The target is an addiction module toxin of the RelE/StbE family, from Bacillaceae.

Target sequence: MVELRWSLLAAEDLENICLYIEKDSGRYARIIAQEIVGMVDSIPAFPYSGRMVPKYNSEFIREKIIKSYRVIYRIHEEYIEVVRILHQSKQLKDNLEE

Starting nanobody, numbered sequentially along the chain: QVQLVESGGGLVQTGGSLRLSCAASGRTFFLYAFGWFRQAPGKEREFVSSISPFDGRTFYANSVKGRFTISRDNAKNTVYLQMNSLKAEDTAVYYCAASRGFGRRLTSLEDYDYWGQGTQVTVSS

Backbone model:
Amino acid sequence: MVELRWSLLAAEDLENICLYIEKDSGRYARIIAQEIVGMVDSIPAFPYSGRMVPKYNSEFIREKIIKSYRVIYRIHEEYIEVVRILHQSKQLKDNLEE
Amino acid sequence: QVQLVESGGGLVQTGGSLRLSCAASGRTFFLYAFGWFRQAPGKEREFVSSISPFDGRTFYANSVKGRFTISRDNAKNTVYLQMNSLKAEDTAVYYCAASRGFGRRLTSLEDYDYWGQGTQVTVSS
């Protein structure tokens, strides 16, 4: 099975999402984190099932949506990298740096 | 952004038991994977055990499997290492470590972003 890796930015994104939600509900923050991680863990089984992200015009940069969050990942030869986790209303900056 | 403080080390006889604790500071303990590593004099720091966030999946080095148990208590922001049937070869400084990266391999030094200062465990006959 293809290895899954989280970029530092994606880990920070999830942490910030959880910190934001914790202001209202620690339980919900945990639930959302578990759902996002669970969906991410499923990506290696069908890497190309996510949509291409039009901005990058690459079949190797894909996204999946869970609740209000976009999970953006890059497909490499030997691993898949989760690059960002963004709220649906938030635009991508131009940096998909490693 | 996460500080880790180990405790519970000490001198123990062969065959005895010891429980190490790792108190973690920070807001989002539940998001981190944690690991225990150890370093004996003159040797490299080696993996002992790790525990994933959420589902609490655990991993163990072959040399400690069946004798050591890692656990976490999200309510207390604390990670534990229960060490049973201790041997002289278990003598080392034990380090707690935390990782922000989900899905990383949890057995390598490079997988961990934050480290404690260590606690000494000495097993004597």
């Amino acid at each position: 099975m293809v290895e899954l890796r989280w970029s530092l930015l994606a880990a920070e994104d999830l942490e910030n999402i959880c910190l934001y939600i914790e202001k209202d509900s620690g339980r919900y923050a945990r639930i959302i984190a578990q759902e996002i991680v669970g969906m991410v863990d499923s990506i290696p089984a069908f890497p190309y099932s996510g949509r291409m992200v039009p901005k990058y015009n690459s079949e190797f940069i894909r996204e999946k949506i869970i609740k209000s969050y976009r999970v953006i990942y890059r497909i490499h030869e030997e691993y898949i990298e989760v690059v960002r986790i963004l709220h649906q209303s938030k635009q991508l900056k131009d940096n998909l740096e490693e | 952004q996460v500080q880790l403080v180990e405790s519970g080390g000490g001198l123990v006889q062969t065959g005895g038991s010891l429980r190490l604790s790792c108190a973690a500071s920070g807001r989002t303990f539940f998001l981190y994977a944690f690991g225990w590593f150890r370093q004996a004099p003159g040797k490299e720091r080696e993996f002992v055990s790790s525990i994933s966030p959420f589902d609490g999946r655990t991993f163990y080095a072959n040399s400690v499997k069946g004798r050591f148990t890692i656990s976490r208590d999200n309510a207390k922001n604390t990670v534990y290492l229960q060490m049973n049937s201790l041997k002289a070869e278990d003598t080392a400084v034990y380090y707690c470590a935390a990782s922000r990266g989900f899905g990383r391999r949890l057995t390598s030094l490079e997988d961990y972003d934050y480290w404690g200062q260590g606690t000494q465990v000495t097993v004597s006959s």

All structures and binding outcomes here are computed predictions, not laboratory measurements.

## Variant 1: F30I

With F30I applied, predicted binding to the target is reduced. In the parent, the starting nanobody, this CDR1 phenylalanine rests against the target's helical residues C18, A29, R30 and A33. The variant has no reliable bound pose. Isoleucine is also hydrophobic, but probably cannot cover this patch as a broad, flat ring does. F30 stays.

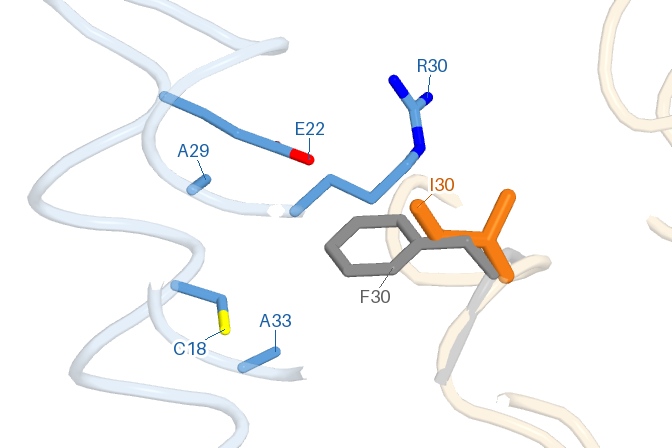
F30I laid onto the parent's pose near target C18, A29, R30 and A33, with the old side chain gray, the new one orange and target residues blue. The close-ups each come from a single predicted structure, whose polar contacts are dashed; a bond that most other predictions lack is treated as absent in the text.

## Variant 2: R27M

Benchmarked against the parent, the R27M variant ranks higher for predicted binding. In CDR1, arginine lay against target L19, whereas methionine only grazes target E15. The binder's neighboring T28 loses its contact with L19 but gains a backbone hydrogen bond to E15. The loop may settle differently, though these contacts do not clearly explain the gain. This variant becomes the parent.

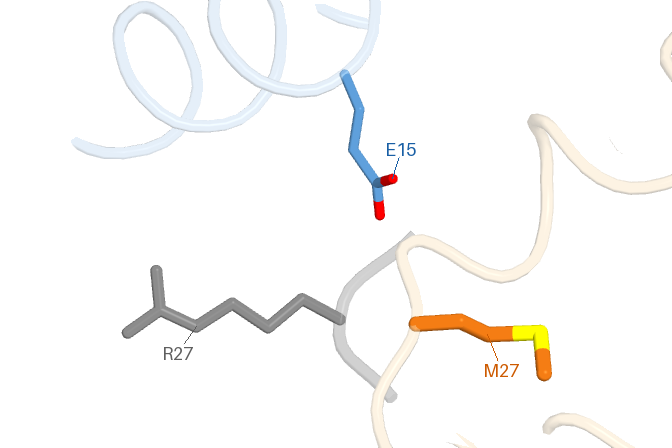
R27M near target E15, with the old binder laid onto the new pose.

## Variant 3: T28I

The binder with T28I should bind the target more tightly than the parent. Threonine touched target E15 and hydrogen-bonded to it through both side chain and backbone. Isoleucine gives up the side-chain bond, keeps the other E15 contacts and reaches target C18 and L19. Covering these nonpolar helix residues seems to be worth more than the hydroxyl's bond. I28 is carried forward.

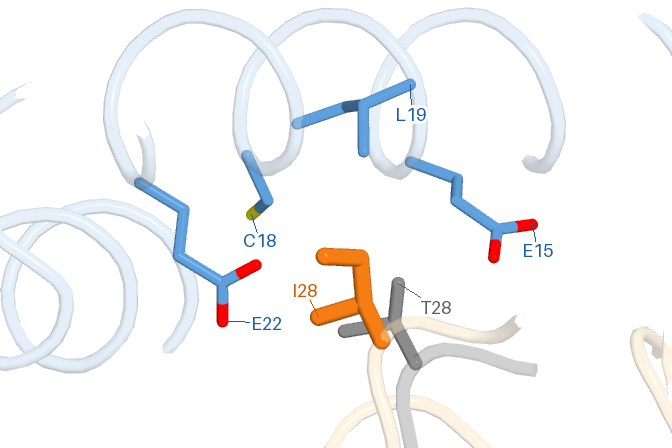
T28I beside target E15, C18, L19 and E22.

## Variant 4: L31I + Y32F

Introducing L31I + Y32F sharply decreases the binder's predicted affinity, and no convincing pose emerges. In the parent's CDR1, L31 nestles against target L14, E15 and C18, while Y32 leans on E15 and hydrogen-bonds to it. Isoleucine branches closer to the backbone than leucine, and phenylalanine lacks the hydroxyl for that bond. Either change could be responsible, and neither is kept.

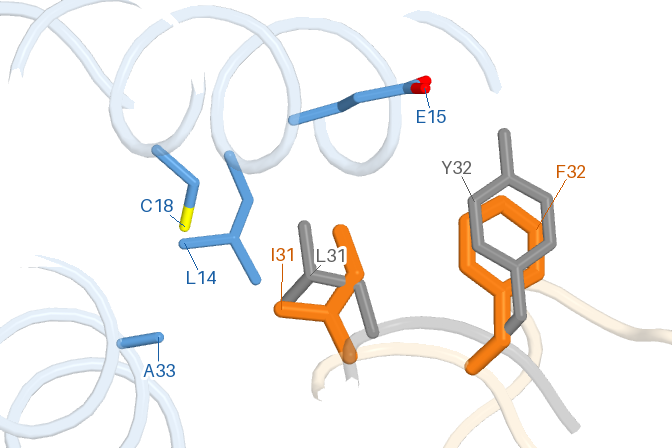
L31I + Y32F near target L14, E15, C18 and A33.

## Variant 5: Y32F + R100L

The computed affinity of the Y32F + R100L variant comes out far behind the parent's, with no dependable pose. Y32 again loses the hydroxyl that bonds to target E15, and CDR3 loses an arginine that lightly brushes target E12 and E15. Two acidic residues are thus offered only nonpolar side chains, a plausible mismatch, although the swaps cannot be judged separately. The parent stands.

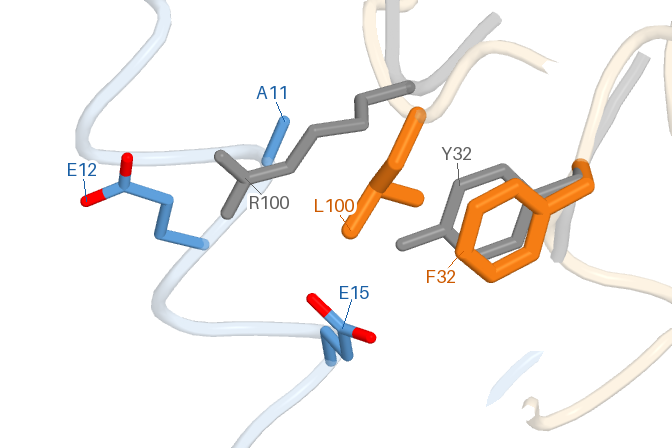
Y32F + R100L beside target A11, E12 and E15.

## Variant 6: R100Y

With R100Y applied, binding is expected to be greatly reduced, and the binder finds no trustworthy placement. The arginine's faint contacts with target E12 and E15 hardly explain so large a loss. However, it forms salt bridges to both in the starting design, and charges attract even without close contact. Neutral tyrosine probably forfeits that attraction, so R100 is retained.

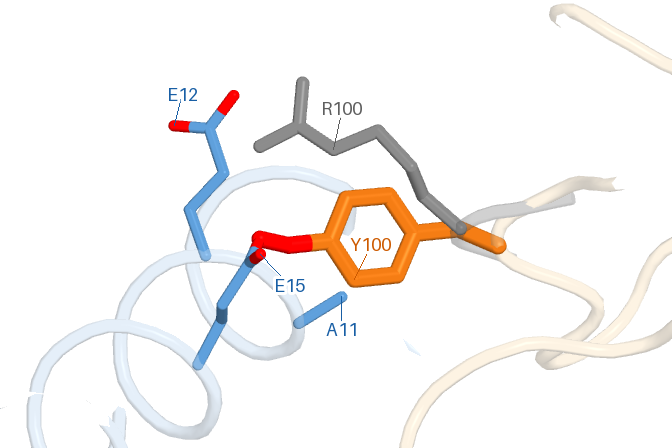
R100Y near target A11, E12 and E15.

## Variant 7: I28P + Y32S

Compared with the parent, the I28P + Y32S variant ranks far lower for predicted binding and lacks a credible pose. I28 touched target E15, C18 and L19, and both original residues hydrogen-bonded to E15. Proline has no backbone NH to donate and constrains the loop, while serine's hydroxyl is probably too short-reaching to replace tyrosine's. Their separate costs are unknown, and both are dropped.

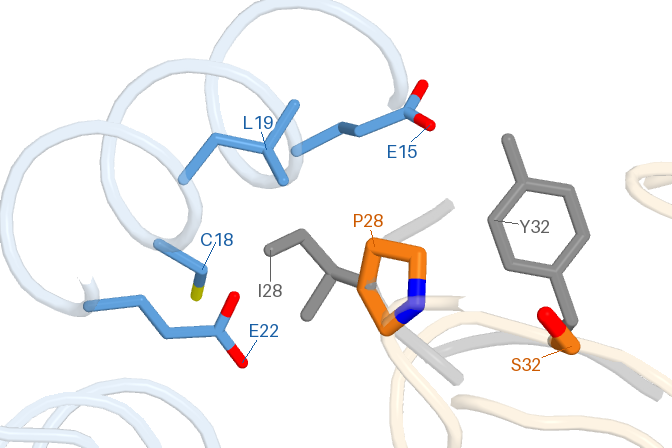
I28P + Y32S beside target E15, C18, L19 and E22.

## Variant 8: F102H

The binder with F102H should bind about as tightly as the parent. This CDR3 position rests on W6, in a strand of the target, and histidine preserves that contact. A smaller, more polar ring apparently serves as well against the tryptophan. With nothing gained, F102 stays.

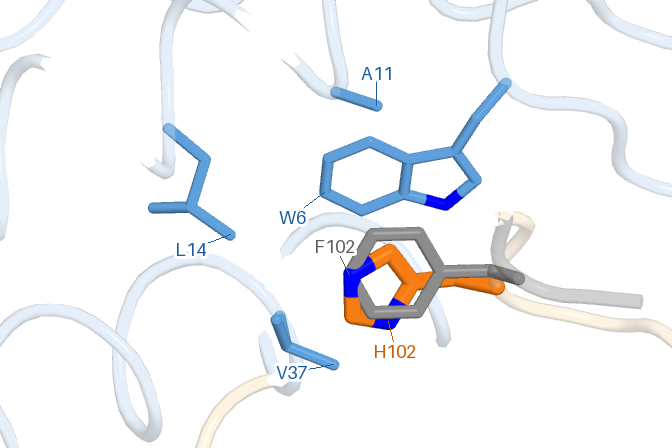
F102H near target W6, A11, L14 and V37.

## Variant 9: F102W

Introducing F102W decreases the modelled affinity. Tryptophan keeps the contact with target W6 and adds target L14, but in CDR1, I28 loses its backbone hydrogen bond to target E15. The bulkier ring may nudge the binder out of position, so an extra contact need not be an improvement. The swap is discarded.

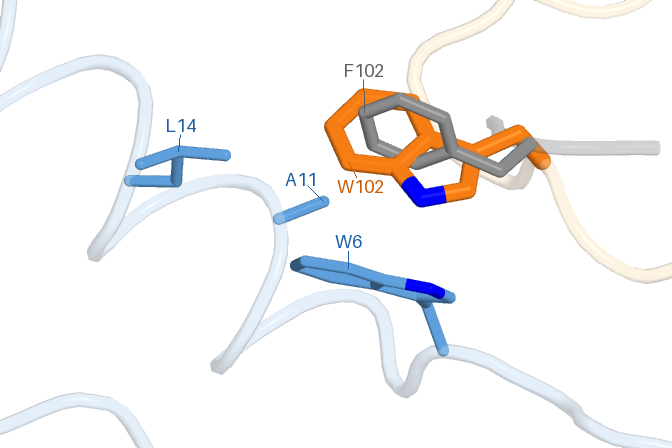
F102W beside target W6, A11 and L14.

## Variant 10: I28L + F30Y

Set against the parent, the predicted affinity of the I28L + F30Y variant comes out ahead. Leucine keeps target C18 and L19 and reaches E22, but leaves E15, backbone bond included. Tyrosine still lies against target R30, releases C18, A29 and A33, and hydrogen-bonds to E22. Engaging this further glutamate may outweigh the losses, though neither swap can be credited alone. Both enter the parent.

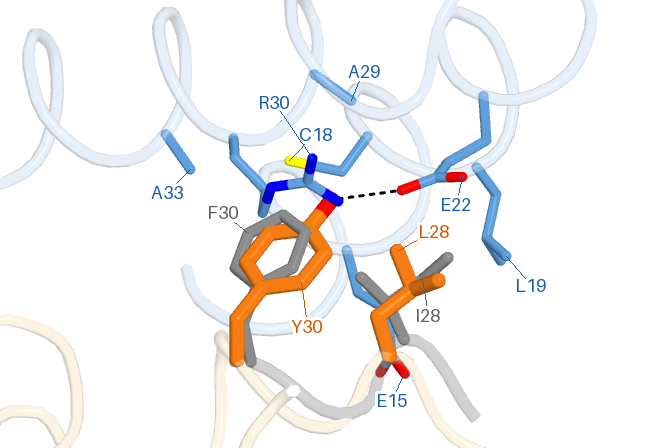
I28L + F30Y among target E15, C18, L19, E22, A29, R30 and A33.

## Variant 11: Y30Q

With Y30Q applied, predicted binding falls steeply, and the pose becomes uncertain. The parent's tyrosine hydrogen-bonds to target E22 and rests against target R30. Glutamine can also donate hydrogen bonds, but has no flat aromatic face to lay against an arginine. Together with F30I, this suggests that the ring is what matters here. Y30 remains.

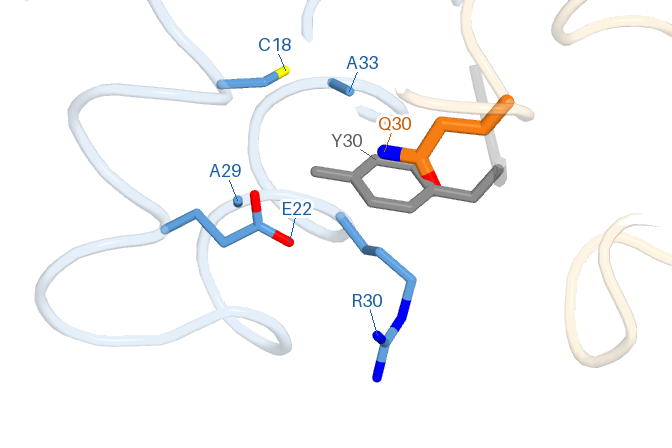
Y30Q near target C18, E22, A29, R30 and A33.

## Variant 12: M27R + G103D + R104T

Benchmarked against the parent, the M27R + G103D + R104T variant ranks about equally for predicted binding. Where M27 grazed target E15, arginine touches target L19 and forms a salt bridge with E22. In CDR3, G103 had no consistent partner, whereas aspartate meets target R5 and hydrogen-bonds to the backbone of W6. T104 trades the arginine's salt bridge with target E3 for hydrogen bonds to the backbone of target L4.

Elsewhere, the binder's L28 shifts from target E22 to E15, Y30 picks up C18, and Y32 no longer leans on E15. Gains and losses may cancel, since exposed polar bonds must compete with water. The parent is unchanged.

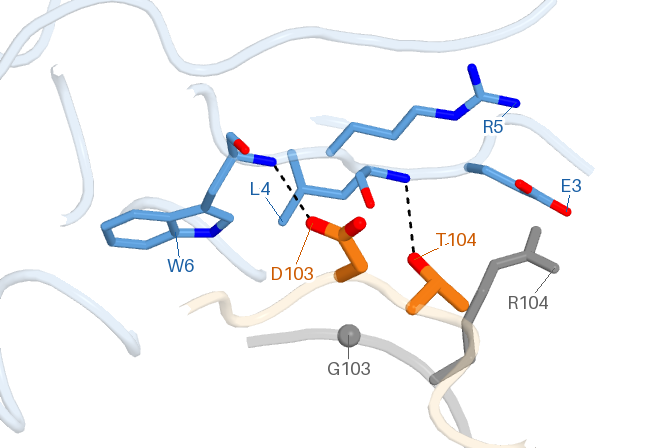
G103D + R104T beside target E3, L4, R5 and W6.

## Variant 13: R104L

The binder with R104L is expected to hold the target about as firmly as the parent. Leucine still touches target E3 but cannot form the arginine's salt bridge. That charge pair evidently contributes little, so not every arginine near a glutamate is as sensitive as the binder's R100. R104 stays by default.

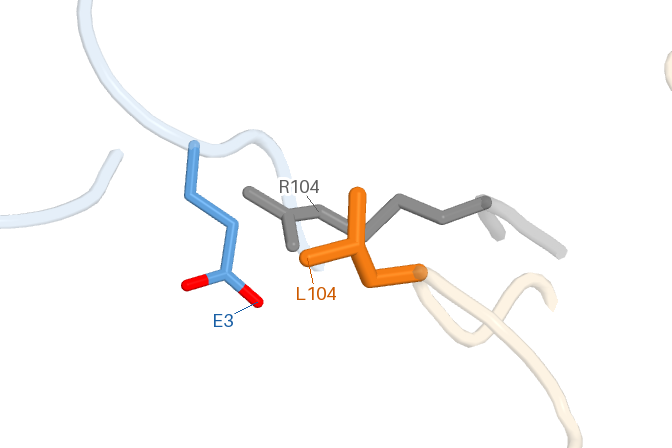
R104L beside target E3.

## Variant 14: Y30K + F102M

Introducing Y30K + F102M greatly decreases predicted affinity and leaves no well-defined pose. In the parent, Y30 engages target E22 and R30, while F102 now touches target W6, L14 and V37. Both rings give way to flexible chains. Lysine could pair with E22 but might be repelled by target R30, and methionine may cover W6 less well. The loss cannot be assigned to either, and both are set aside.

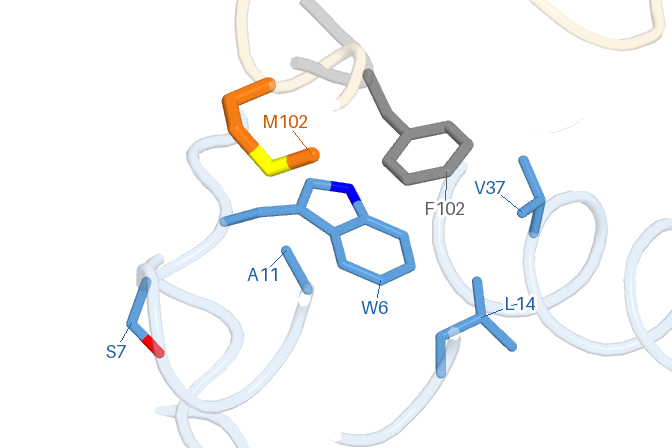
F102M near target W6, S7, A11, L14 and V37.

## Variant 15: Y30Q + R100H + R104D

The computed affinity of the Y30Q + R100H + R104D variant comes out far behind the parent's, without a reliable pose. Y30Q, which removes the ring beside target E22 and R30, was already very costly alone. The parent's R100 touches target A11 and forms salt bridges with E12 and E15, which a shorter, mostly neutral histidine is unlikely to reproduce. D104 turns a salt bridge with target E3 into a meeting of like charges. Whether these two add to the damage is unclear, and none is kept.

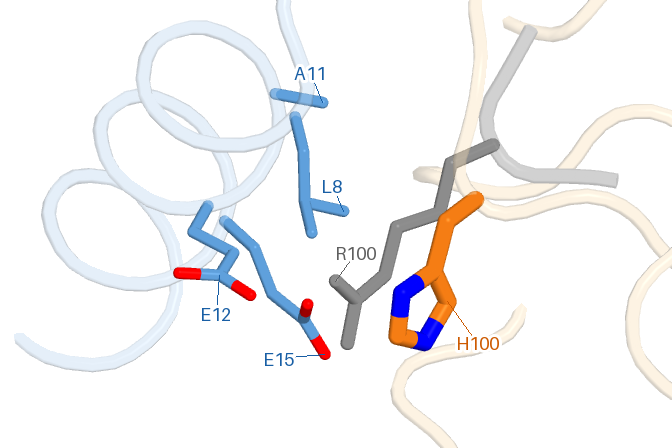
R100H near target L8, A11, E12 and E15.

## Variant 16: L28F + Y30F + L31I

With L28F + Y30F + L31I applied, predicted binding is enhanced. F28 keeps the leucine's contacts with target C18, L19 and E22, adds E15, A29 and R30, and restores the backbone hydrogen bond to E15. The binder's F30 gives up the bond to E22, stays on target R30 and extends to A33 and Q34. I31 retains E15 but leaves L14 and C18. In CDR3, R100 settles against target E12, and F102 reaches A11.

The two CDR1 rings plausibly cover the helical surface more fully, though no swap is isolated. L31I is tolerated here, hinting that Y32F caused the loss in variant 4, albeit in a different loop setting. All three swaps are kept.

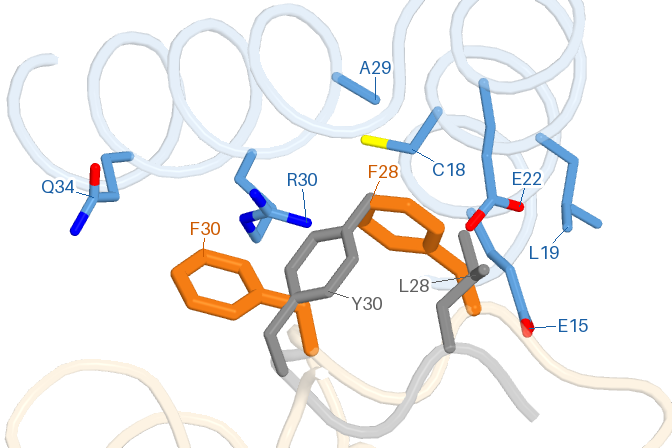
L28F + Y30F among target E15, C18, L19, E22, A29, R30 and Q34.

## What the target wants

Variant 16 is the best design overall, with a confidently modelled interface and far better predicted binding than the start. Its net changes are R27M + T28F + L31I.

Final sequence: QVQLVESGGGLVQTGGSLRLSCAASGMFFFIYAFGWFRQAPGKEREFVSSISPFDGRTFYANSVKGRFTISRDNAKNTVYLQMNSLKAEDTAVYYCAASRGFGRRLTSLEDYDYWGQGTQVTVSS

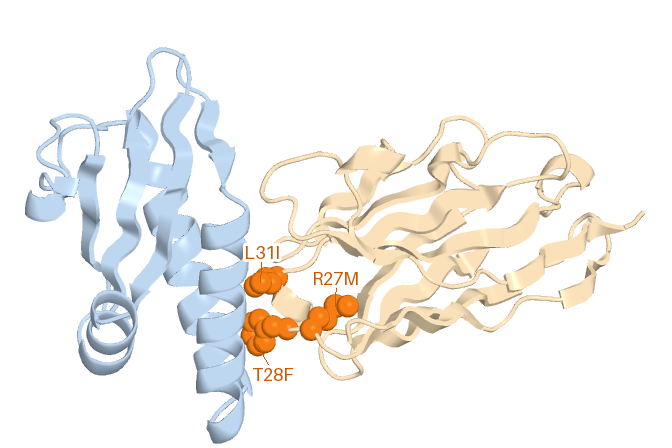
The whole final complex, with the target pale blue, the binder pale orange and side chains that differ from the start as orange spheres.

The predictions favor hydrophobic coverage of the target's helices. Binder position 28 suits a large nonpolar side chain over target C18 and L19, with phenylalanine in the best design. Position 30 needs an aromatic ring against target R30. Position 102 suits a modest ring on target W6, phenylalanine or histidine. In CDR2, the untested F54 covers target A33, Q34 and V37.

The acidic target residues E12 and E15 call for polar partners. The predictions favor arginine at binder position 100 and, less certainly because it was never swapped alone, tyrosine at 32 to hydrogen-bond with E15. Methionine is favored at 27 despite little direct contact, position 31 accommodates leucine or isoleucine, and 104 is permissive.

The changes to avoid, by these predictions, are nonaromatic residues at 30, loss of the charge at 100, tryptophan at 102 and, more tentatively, proline at 28 or replacement of Y32.